# Interface mutations in a minibinder against a DnaB-like protein

The target was a DNA helicase DnaB-like N-terminal domain-containing protein from Phycisphaerae.

Target sequence: MTARPATPGGYKIPPYSVNDEKVLVGSMLERPEITDAVAAIVTDPDAFFRPEHGRLYRAILAARANGHAPDSATMLAALEAGGHLTTLGGLDGIRGMRDAAVDDDAALASARVIREKSLMRALIDVITEMLNDVYHAQDGFEAVLKRSKRQLTELGHASGVTKPRASRSKK

Starting binder sequence: MRELVRRFDRLHRAVATEAARRGEIDPEIAESYIRYQGESFSRRVGPDSPESRERLEREFRLYLSLIGRLPPEER

Here is the predicted structure of the unmutated complex.
């Protein structure tokens, strides 16, 4: 009785790189000393396409903040708390991630890829909201345009591309 | 509002499952996207109200429509 799924010309998946995510998290597990440099790039833990990668990232940040190494038991506990234990394959999955570790420069490059993909996904969300607004708004073009500009500005501030207007320095 | 998000997750999963069956996508990546999208909707939901529920439903319908209109293999 529910409508059939639309017959698409193709299913569209937004930008992602699960391999860069694995490489980055694995490198952080192997060499926790890069955590601060990585956190300066991937400032939003929700930047990860795979939720289990995001949970590990949060756990690594938390361990670093408390002066602890990100040991396997702590990582497993974080996955269990999120319901992701079986998805990643438990301890073997964590080992597989450590085995994917790369040097610091390559890990930071992966961090930048993850950030870029996440920002593109956030932009898709903003565009979708703008489309919804265009189709359903009843307060006219000027109001819609103003809201659309605000949404894009807010994304720019959240992404770190531009600073919030109140904190923005003059030249 | 959680029930509304679960309903959208079921619809998204139905679309993704059919696409995977047709070989259009990697099933593992599709599963990741379903979970990613469900969490994204949950983060974007404001206070529960009839207005916010209607807005979320329209937005989800647009997502499904865009997925169906922008095939990765068309040029």
């Amino acid at each position: 009785m529910t409508a059939r799924p639309a017959t698409p010309g193709g299913y569209k998946i937004p930008p992602y790189s699960v391999n860069d995510e694995k490489v980055l998290v694995g490198s952080m597990l192997e060499r926790p000393e890069i955590t601060d440099a990585v956190a300066a790039i991937v400032t939003d833990p929700d930047a990860f396409f795979r939720p289990e990668h995001g949970r590990l990232y949060r756990a690594i940040l938390a361990a670093r903040a408390n002066g602890h190494a990100p040991d396997s038991a702590t990582m497993l506990a974080a996955l269990e708390a999120g319901g992701h234990l079986t998805t990643l394959g438990g301890l073997d999955g964590i080992r597989g991630m450590r085995d994917a570790a790369v040097d610091d420069d390559a890990a930071l490059a992966s961090a930048r890829v993850i950030r870029e993909k996440s920002l593109m996904r956030a932009l898709i969300d903003v565009i979708t909201e703008m489309l919804n607004d265009v189709y359903h708004a009843q307060d006219g073009f000027e109001a819609v345009l103003k809201r659309s500009k605000r949404q894009l500005t807010e994304l720019g501030h959240a992404s770190g591309v531009t600073k919030p207007r109140a904190s923005r320095s003059k030249k | 509002m959680r029930e509304l998000v679960r309903r959208f997750d079921r619809l998204h999963r139905a679309v993704a499952t059919e696409a995977a069956r047709r070989g259009e996508i990697d099933p593992e990546i599709a599963e990741s996207y379903i979970r990613y999208q469900g969490e994204s909707f949950s983060r974007r939901v404001g206070p529960d109200s009839p207005e916010s529920r209607e807005r979320l439903e329209r937005e989800f319908r647009l997502y499904l429509s865009l997925i169906g209109r922008l095939p990765p293999e068309e040029r």

All structures and binding effects described here were predicted by computation, and none was measured.

## Charged contacts and the target's N-terminal loop

The first variant took the starting design as its template and carried glycine in place of Arg43 and tryptophan in place of Ile67. Arg43, on helix 2, had formed a salt bridge with target Asp46, and Ile67, on helix 3, had rested against target Tyr11. With both mutations, the complex was predicted to be about as stable as before, and neither was kept. Gly43 had no lasting contact, while Trp67 stayed against Tyr11 and added a hydrogen bond between their backbones. Either the salt bridge mattered little or the two effects cancelled.

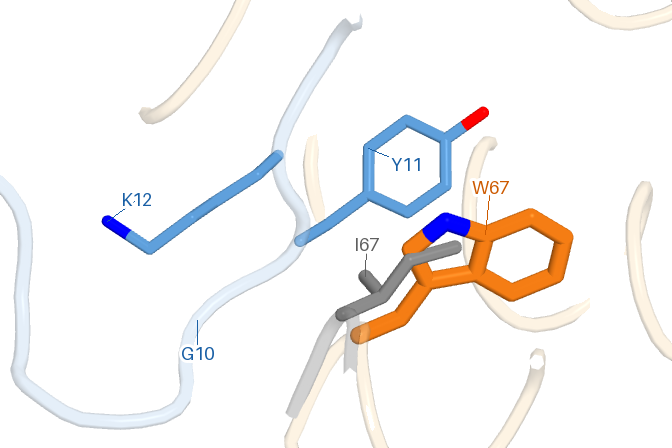
Tryptophan (orange) in place of binder Ile67 (gray), with target Gly10, Tyr11 and Lys12 in blue. The close-ups each come from a single predicted structure, whose polar contacts are dashed; the text counts only contacts that most of the models share.

The next variant had histidine in place of Arg35, a helix 2 residue that had paired with target Glu52, hydrogen-bonded to His84 and touched Pro51 and Thr87, close to the like charge of Arg50. Its predicted affinity seemed lower than that of the template, which was retained. The binder could not be placed reliably, so the new contacts were unknown. A shorter, mostly neutral histidine would plausibly fail to sustain the salt bridge.

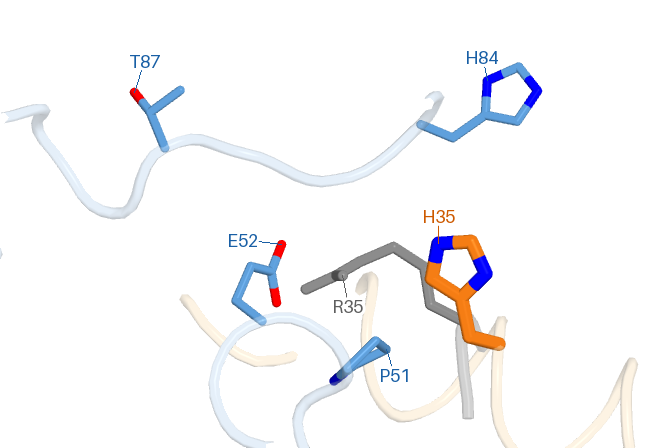
Histidine in place of binder Arg35, with target Pro51, Glu52, His84 and Thr87.

Glycine in place of Arg58 was then combined with valine in place of Arg69. Arg58, on helix 3, had lain against target His136, whereas the loop residue Arg69 had no regular partner. The pair appeared to help predicted binding, and this variant became the template. Gly58 only grazed target Asn132 and His136, and Val69 made no persistent contact in this model. Elsewhere, binder Glu39 gained a salt bridge with target Arg55, and the binder's own Arg55 gained a backbone hydrogen bond to target Asn132. The benefit may have been indirect and could not be assigned to either mutation.

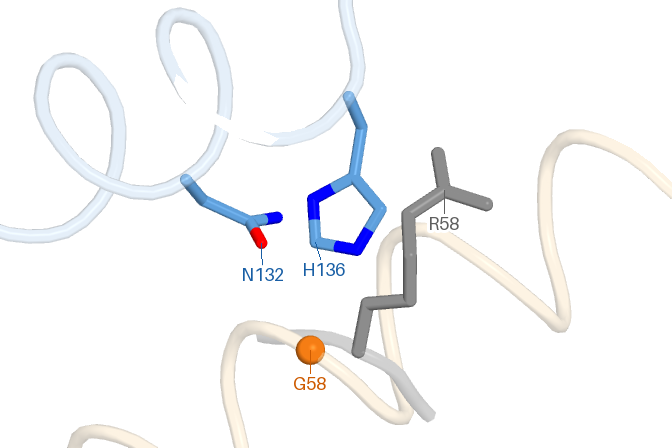
Glycine in place of binder Arg58, with target Asn132 and His136.

Phenylalanine in place of Tyr33 removed a hydroxyl from a helix 2 ring that had sat among target Tyr11, Ile13, Pro14 and Phe49. In terms of predicted binding, the variant was greatly improved, and it became the template. Phe33 kept the same neighbours, suggesting that this largely nonpolar site preferred a ring with no polar group to strip of water. Contacts along helix 3 also changed: binder Glu59 settled against target Glu129 and Asn132, binder Leu62 left target Thr128, and binder Tyr63 exchanged target Asp125 and Thr128 for Ile124.

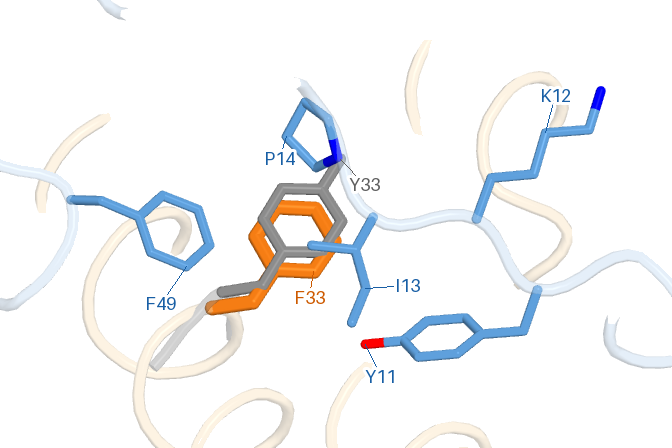
Phenylalanine in place of binder Tyr33, with target Tyr11, Lys12, Ile13, Pro14 and Phe49.

## The surfaces around target Asn132 and Phe49

Threonine in place of Asp26, a loop residue without a steady partner, was tested with leucine in place of Glu59, which had touched target Asn132 and the similarly charged Glu129. When these mutations were applied, predicted binding fell sharply, and both were discarded. Thr26 remained unengaged, and Leu59 lay against Asn132 with a backbone hydrogen bond to it. The binder shifted, however, and its Ala16, Ile25 and Phe33 lost their packing against target Tyr11. That loss may have outweighed any relief of charge repulsion, although either mutation could have caused it.

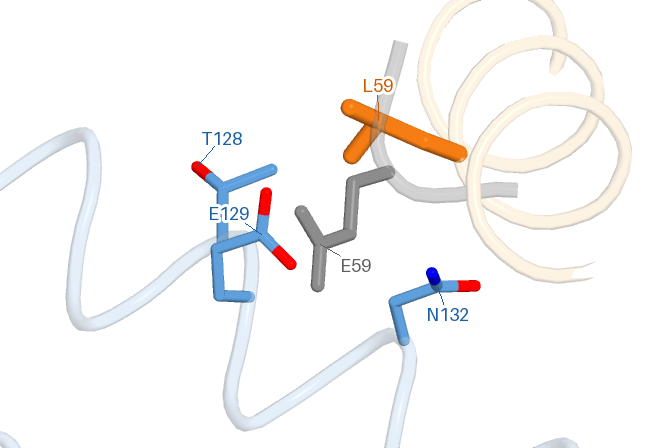
Leucine in place of binder Glu59, with target Thr128, Glu129 and Asn132.

Valine in place of Leu62 shortened a helix 3 side chain that had rested on target Leu131 and Asn132. In this binder, the mutation reduced predicted binding and was not kept. Val62 touched target Thr128 and Leu131 but no longer Asn132, and a salt bridge between binder Arg55 and target Asp133 disappeared, although some contacts formed elsewhere. Valine's shorter reach and weaker preference for helices may both have contributed.

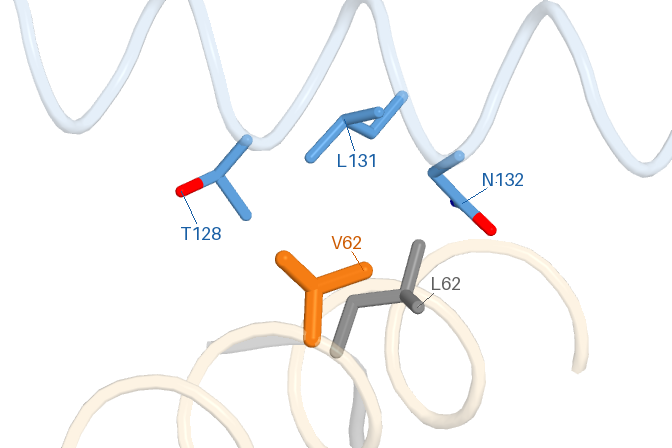
Valine in place of binder Leu62, with target Thr128, Leu131 and Asn132.

On helix 2, methionine was tried in place of Tyr36, which had packed against target Phe49 and Arg121 and hydrogen-bonded to the latter. With this mutation, the complex was predicted to be much less stable, so tyrosine stayed. Met36 reached both residues but made no hydrogen bond. The site probably needed the hydroxyl, the rigid aromatic ring, or both.

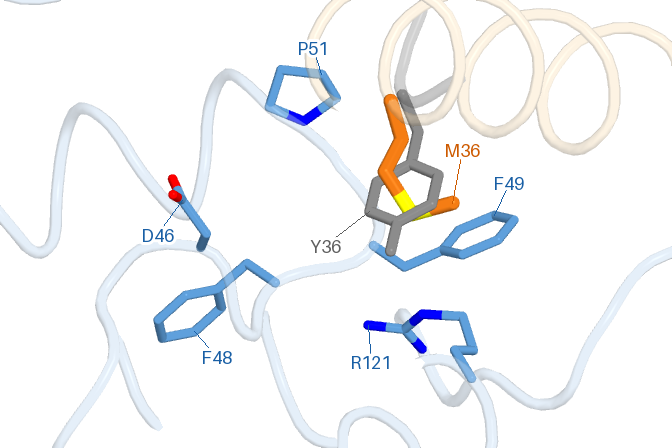
Methionine in place of binder Tyr36, with target Asp46, Phe48, Phe49, Pro51 and Arg121.

Another variant carried leucine in place of Phe33 and histidine in place of Tyr63. The former ring had occupied the site between the target's N-terminal loop and Phe49, and the latter had touched target Ile124. Computed affinity appeared far lower than that of the template, and the pair was dropped. Leu33 kept target Tyr11, Pro14 and Phe49 but lost Ile13, while His63 lay against target Asp125 and Thr128. Salt bridges to target Glu129 and Asp133 also vanished. Poorer nonpolar packing at either position was a plausible cause.

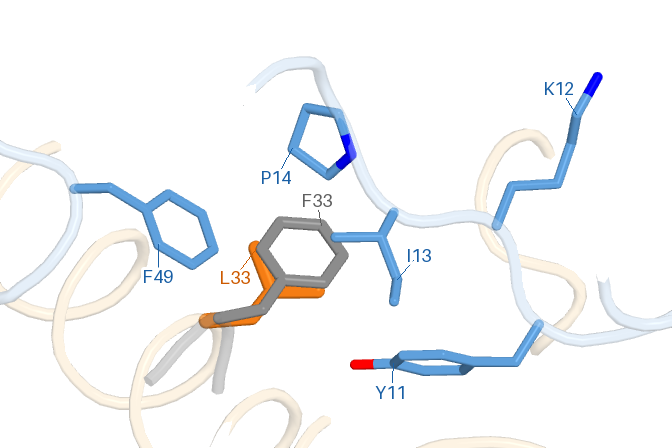
Leucine in place of binder Phe33, with target Tyr11, Lys12, Ile13, Pro14 and Phe49.

Asparagine in place of Ser32, which had touched target Phe49 from helix 2, came with tryptophan in place of Glu74, an unengaged residue in the binder's tail. The combination seemed to hurt predicted binding and was set aside. Asn32 touched target Phe49 and Arg50, and Trp74 found no stable partner. New contacts arose elsewhere, but binder Tyr63 left target Ile124, and binder Val69 lost a contact with target Tyr11 that it made in the current template. These mixed changes did not clearly explain the result.

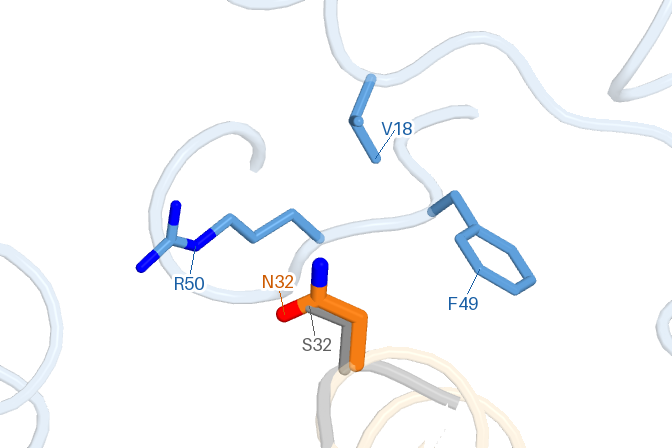
Asparagine in place of binder Ser32, with target Val18, Phe49 and Arg50.

## Helix 3 and the binder's loops

Lysine in place of Tyr63 and asparagine in place of Val69 altered residues that had touched target Ile124 and Tyr11, respectively. As to predicted binding, the variant was severely impaired, and the template stood. Lys63 lay against Tyr11, while Asn69 merely brushed target Ala3, Arg4 and Ala6. The binder moved, separating its Ala16, Ile25 and Phe33 from Tyr11. More polar side chains may have suited these nonpolar contacts poorly, though neither mutation was tested alone.

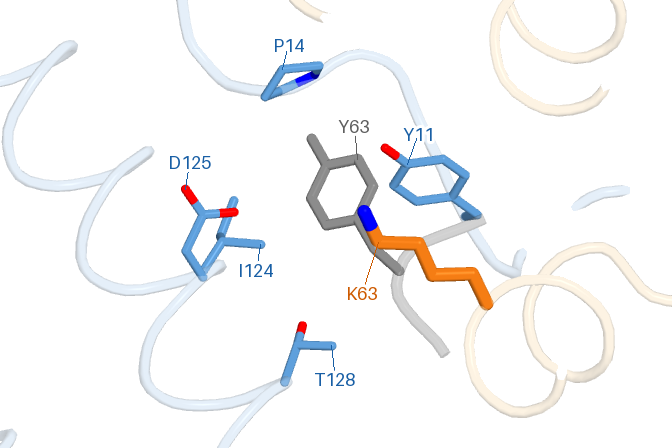
Lysine in place of binder Tyr63, with target Tyr11, Pro14, Ile124, Asp125 and Thr128.

Valine in place of Ile25 was paired with phenylalanine in place of Leu66. Ile25, in the loop after helix 1, had contacted target Tyr11 and Ile13, and Leu66, on helix 3, had only skimmed target Lys12, Ile124 and Thr128. Once both were introduced, predicted binding dropped steeply, and neither was retained. Val25 kept the same partners and Phe66 settled on Thr128, while binder Glu59 and Val69 lost their packing against target Glu129 and Tyr11, respectively. With other contacts gained, the size of the decline had no evident explanation.

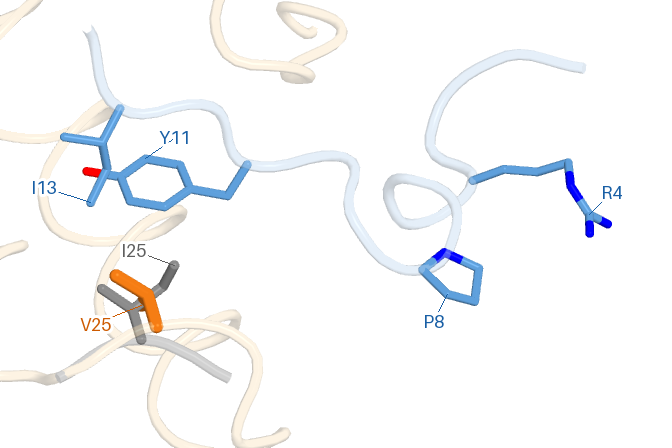
Valine in place of binder Ile25, with target Arg4, Pro8, Tyr11 and Ile13.

Valine in place of Leu62, the neighbour of target Leu131 and Asn132, recurred alongside serine in place of Ile67, whose backbone had bonded to that of target Lys12. In this binder, the pair greatly reduced predicted binding and was rejected. Val62 touched target Thr128, Leu131 and Asn132, but Ser67 scarcely reached Tyr11. The binder changed position, and its His12 and Ala16 lost hold of that tyrosine. Because valine alone had cost less, serine probably added to the damage, perhaps by supporting the target's loop less well than the bulkier isoleucine or tryptophan.

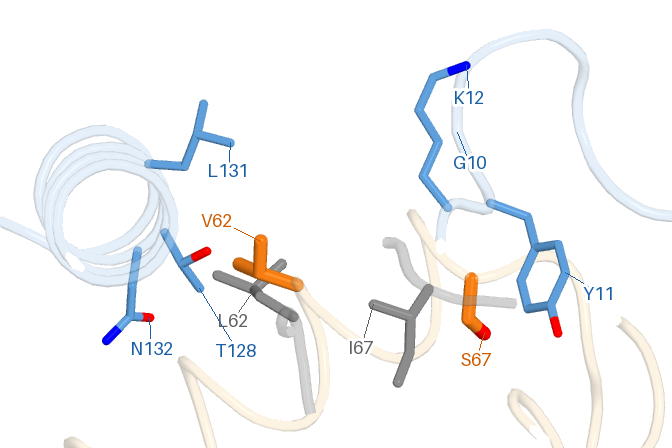
Valine and serine in place of binder Leu62 and Ile67, with target Gly10, Tyr11, Lys12, Thr128, Leu131 and Asn132.

Helix 3 next received glutamine in place of both Arg55 and Leu66. Binder Arg55 had made a salt bridge with target Asp133 and a backbone hydrogen bond to Asn132, and Leu66 had lain loosely near target Lys12, Ile124 and Thr128. With these mutations, the complex was predicted to be more stable, and the variant became the template. Gln55 kept the backbone bond without the salt bridge, and Gln66 gained a backbone hydrogen bond to Lys12. That added tie to the target's loop may have helped, but the two contributions were not separated.

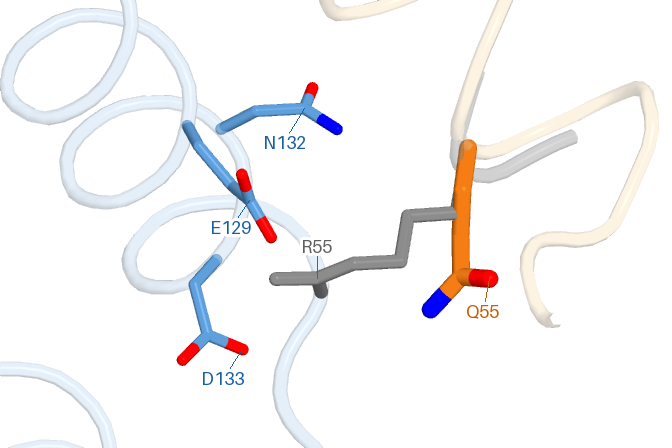
Glutamine in place of binder Arg55, with target Glu129, Asn132 and Asp133.

Tyrosine in place of Leu62 put an aromatic ring where leucine had met target Leu131 and Asn132. The variant's modelled affinity seemed much lower than the template's, and leucine was kept. Tyr62 retained both partners and also reached target Thr128 and His136, so broader contact brought no advantage. Together with the valine result, this suggested a site suited to leucine's size and shape.

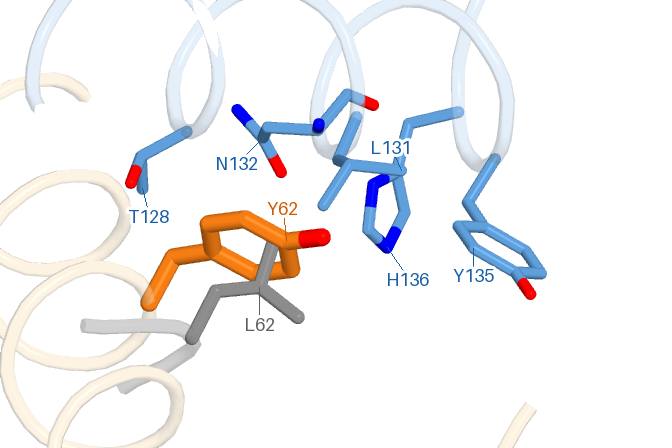
Tyrosine in place of binder Leu62, with target Thr128, Leu131, Asn132, Tyr135 and His136.

## The surroundings of target Tyr11 and Glu129

Isoleucine in place of Ala19, which had touched target Tyr11 from helix 1, was combined with alanine in place of Ile25, which had touched target Ile13. The pair appeared to hurt predicted binding badly and was not adopted. No dependable arrangement of the complex emerged, so crowding at position 19 and lost packing at position 25 remained conjectures.

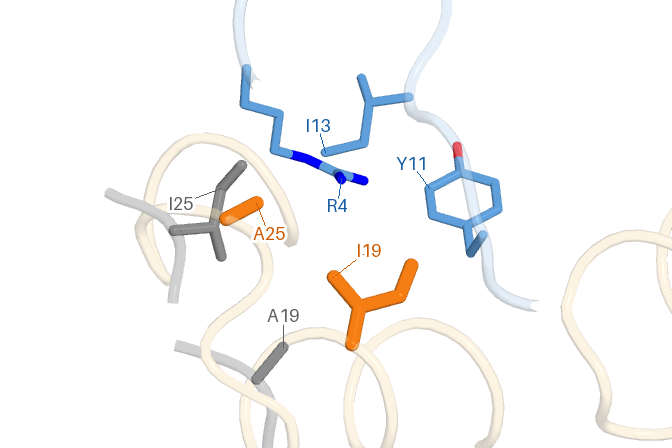
Isoleucine and alanine in place of binder Ala19 and Ile25, with target Arg4, Tyr11 and Ile13.

Glutamate in place of Arg44 reversed the charge of a helix 2 residue that had made only glancing contact with target Glu129. In predicted binding, this variant was greatly impaired, and arginine remained. Glu44 lay near target Asp125 and Glu129, and the binder was displaced. Repulsion from this acidic patch was the likely reason, since charges interact even without close packing.

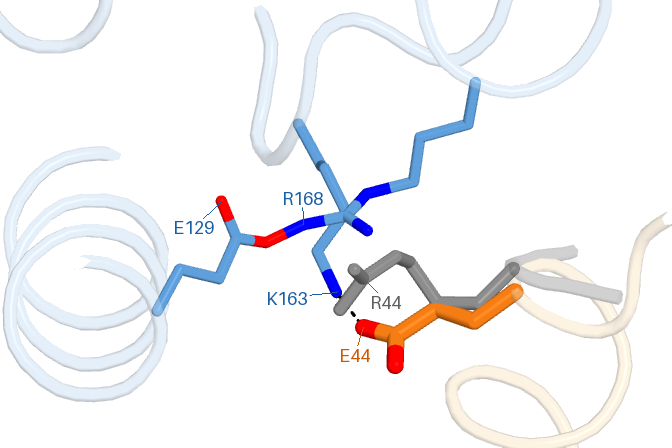
Glutamate in place of binder Arg44, with target Glu129, Lys163 and Arg168.

Valine in place of Leu62 was also tested with phenylalanine in place of Gly68. Leu62 had contacted target Leu131 and Asn132, and Gly68, just beyond helix 3, had lightly touched target Thr7, Gly10 and Tyr11. When both were applied, predicted binding went far down, and the template was unchanged. Val62 met target Thr128, Leu131 and Asn132, and the backbone of Phe68 bonded to that of Gly10, but binder Tyr63 and Val69 left target Ile124 and Tyr11, respectively. The loss exceeded that for valine alone on an earlier template, hinting that the loop benefited from glycine's flexibility.

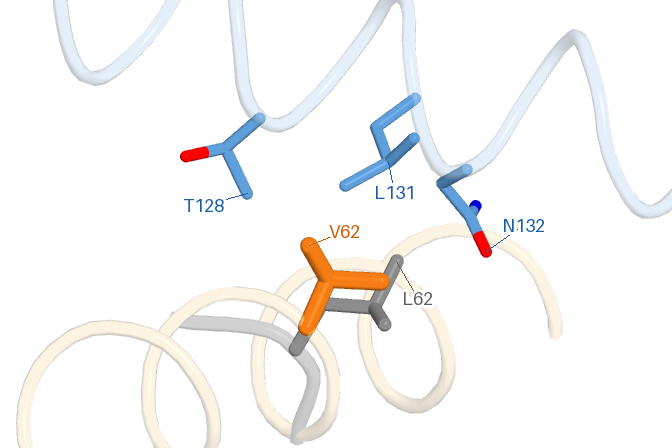
Valine in place of binder Leu62, shown with target Thr128, Leu131 and Asn132.

## The interface as a whole

The best design carried phenylalanine in place of Tyr33, glutamine in place of Arg55 and Leu66, glycine in place of Arg58 and valine in place of Arg69. It was predicted to bind far better than the starting design, and its interface was modelled with confidence.

Final binder sequence: MRELVRRFDRLHRAVATEAARRGEIDPEIAESFIRYQGESFSRRVGPDSPESREQLEGEFRLYLSQIGVLPPEER

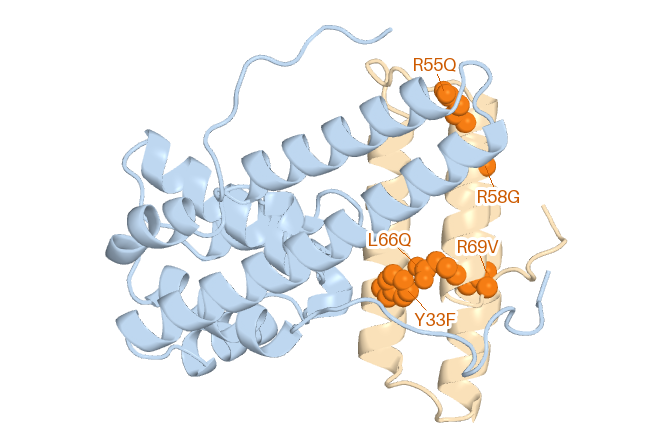
The final complex, with the target in pale blue, the binder in pale orange and the side chains that differ from the start as orange spheres.

The predictions favored a binder that held target Tyr11 with His12, Val15, Ala16, Ala19 and Val69, met the nearby nonpolar residues with Ile25 and Ile29, and made backbone hydrogen bonds to target Lys12 from positions 66 and 67. Beside target Phe49, they favored two different aromatics: phenylalanine at binder position 33, in a nonpolar site, and tyrosine at 36, within hydrogen-bonding reach of target Arg121. Leucine was preferred at 62, against target Leu131 and Asn132. Support for tyrosine at 63, the glutamines at 55 and 66, glycine at 58 and valine at 69 came only from paired mutations. Binder Arg35, Glu39 and Arg43 complemented the charges of target Glu52, Arg55 and Asp46, although Arg43 may have been dispensable.

The predictions argued against histidine at 35, methionine at 36, valine or tyrosine at 62, and a negative charge at 44, facing the target's acidic patch. They also disfavored combinations that drew helix 1 away from target Tyr11, even when new contacts formed elsewhere.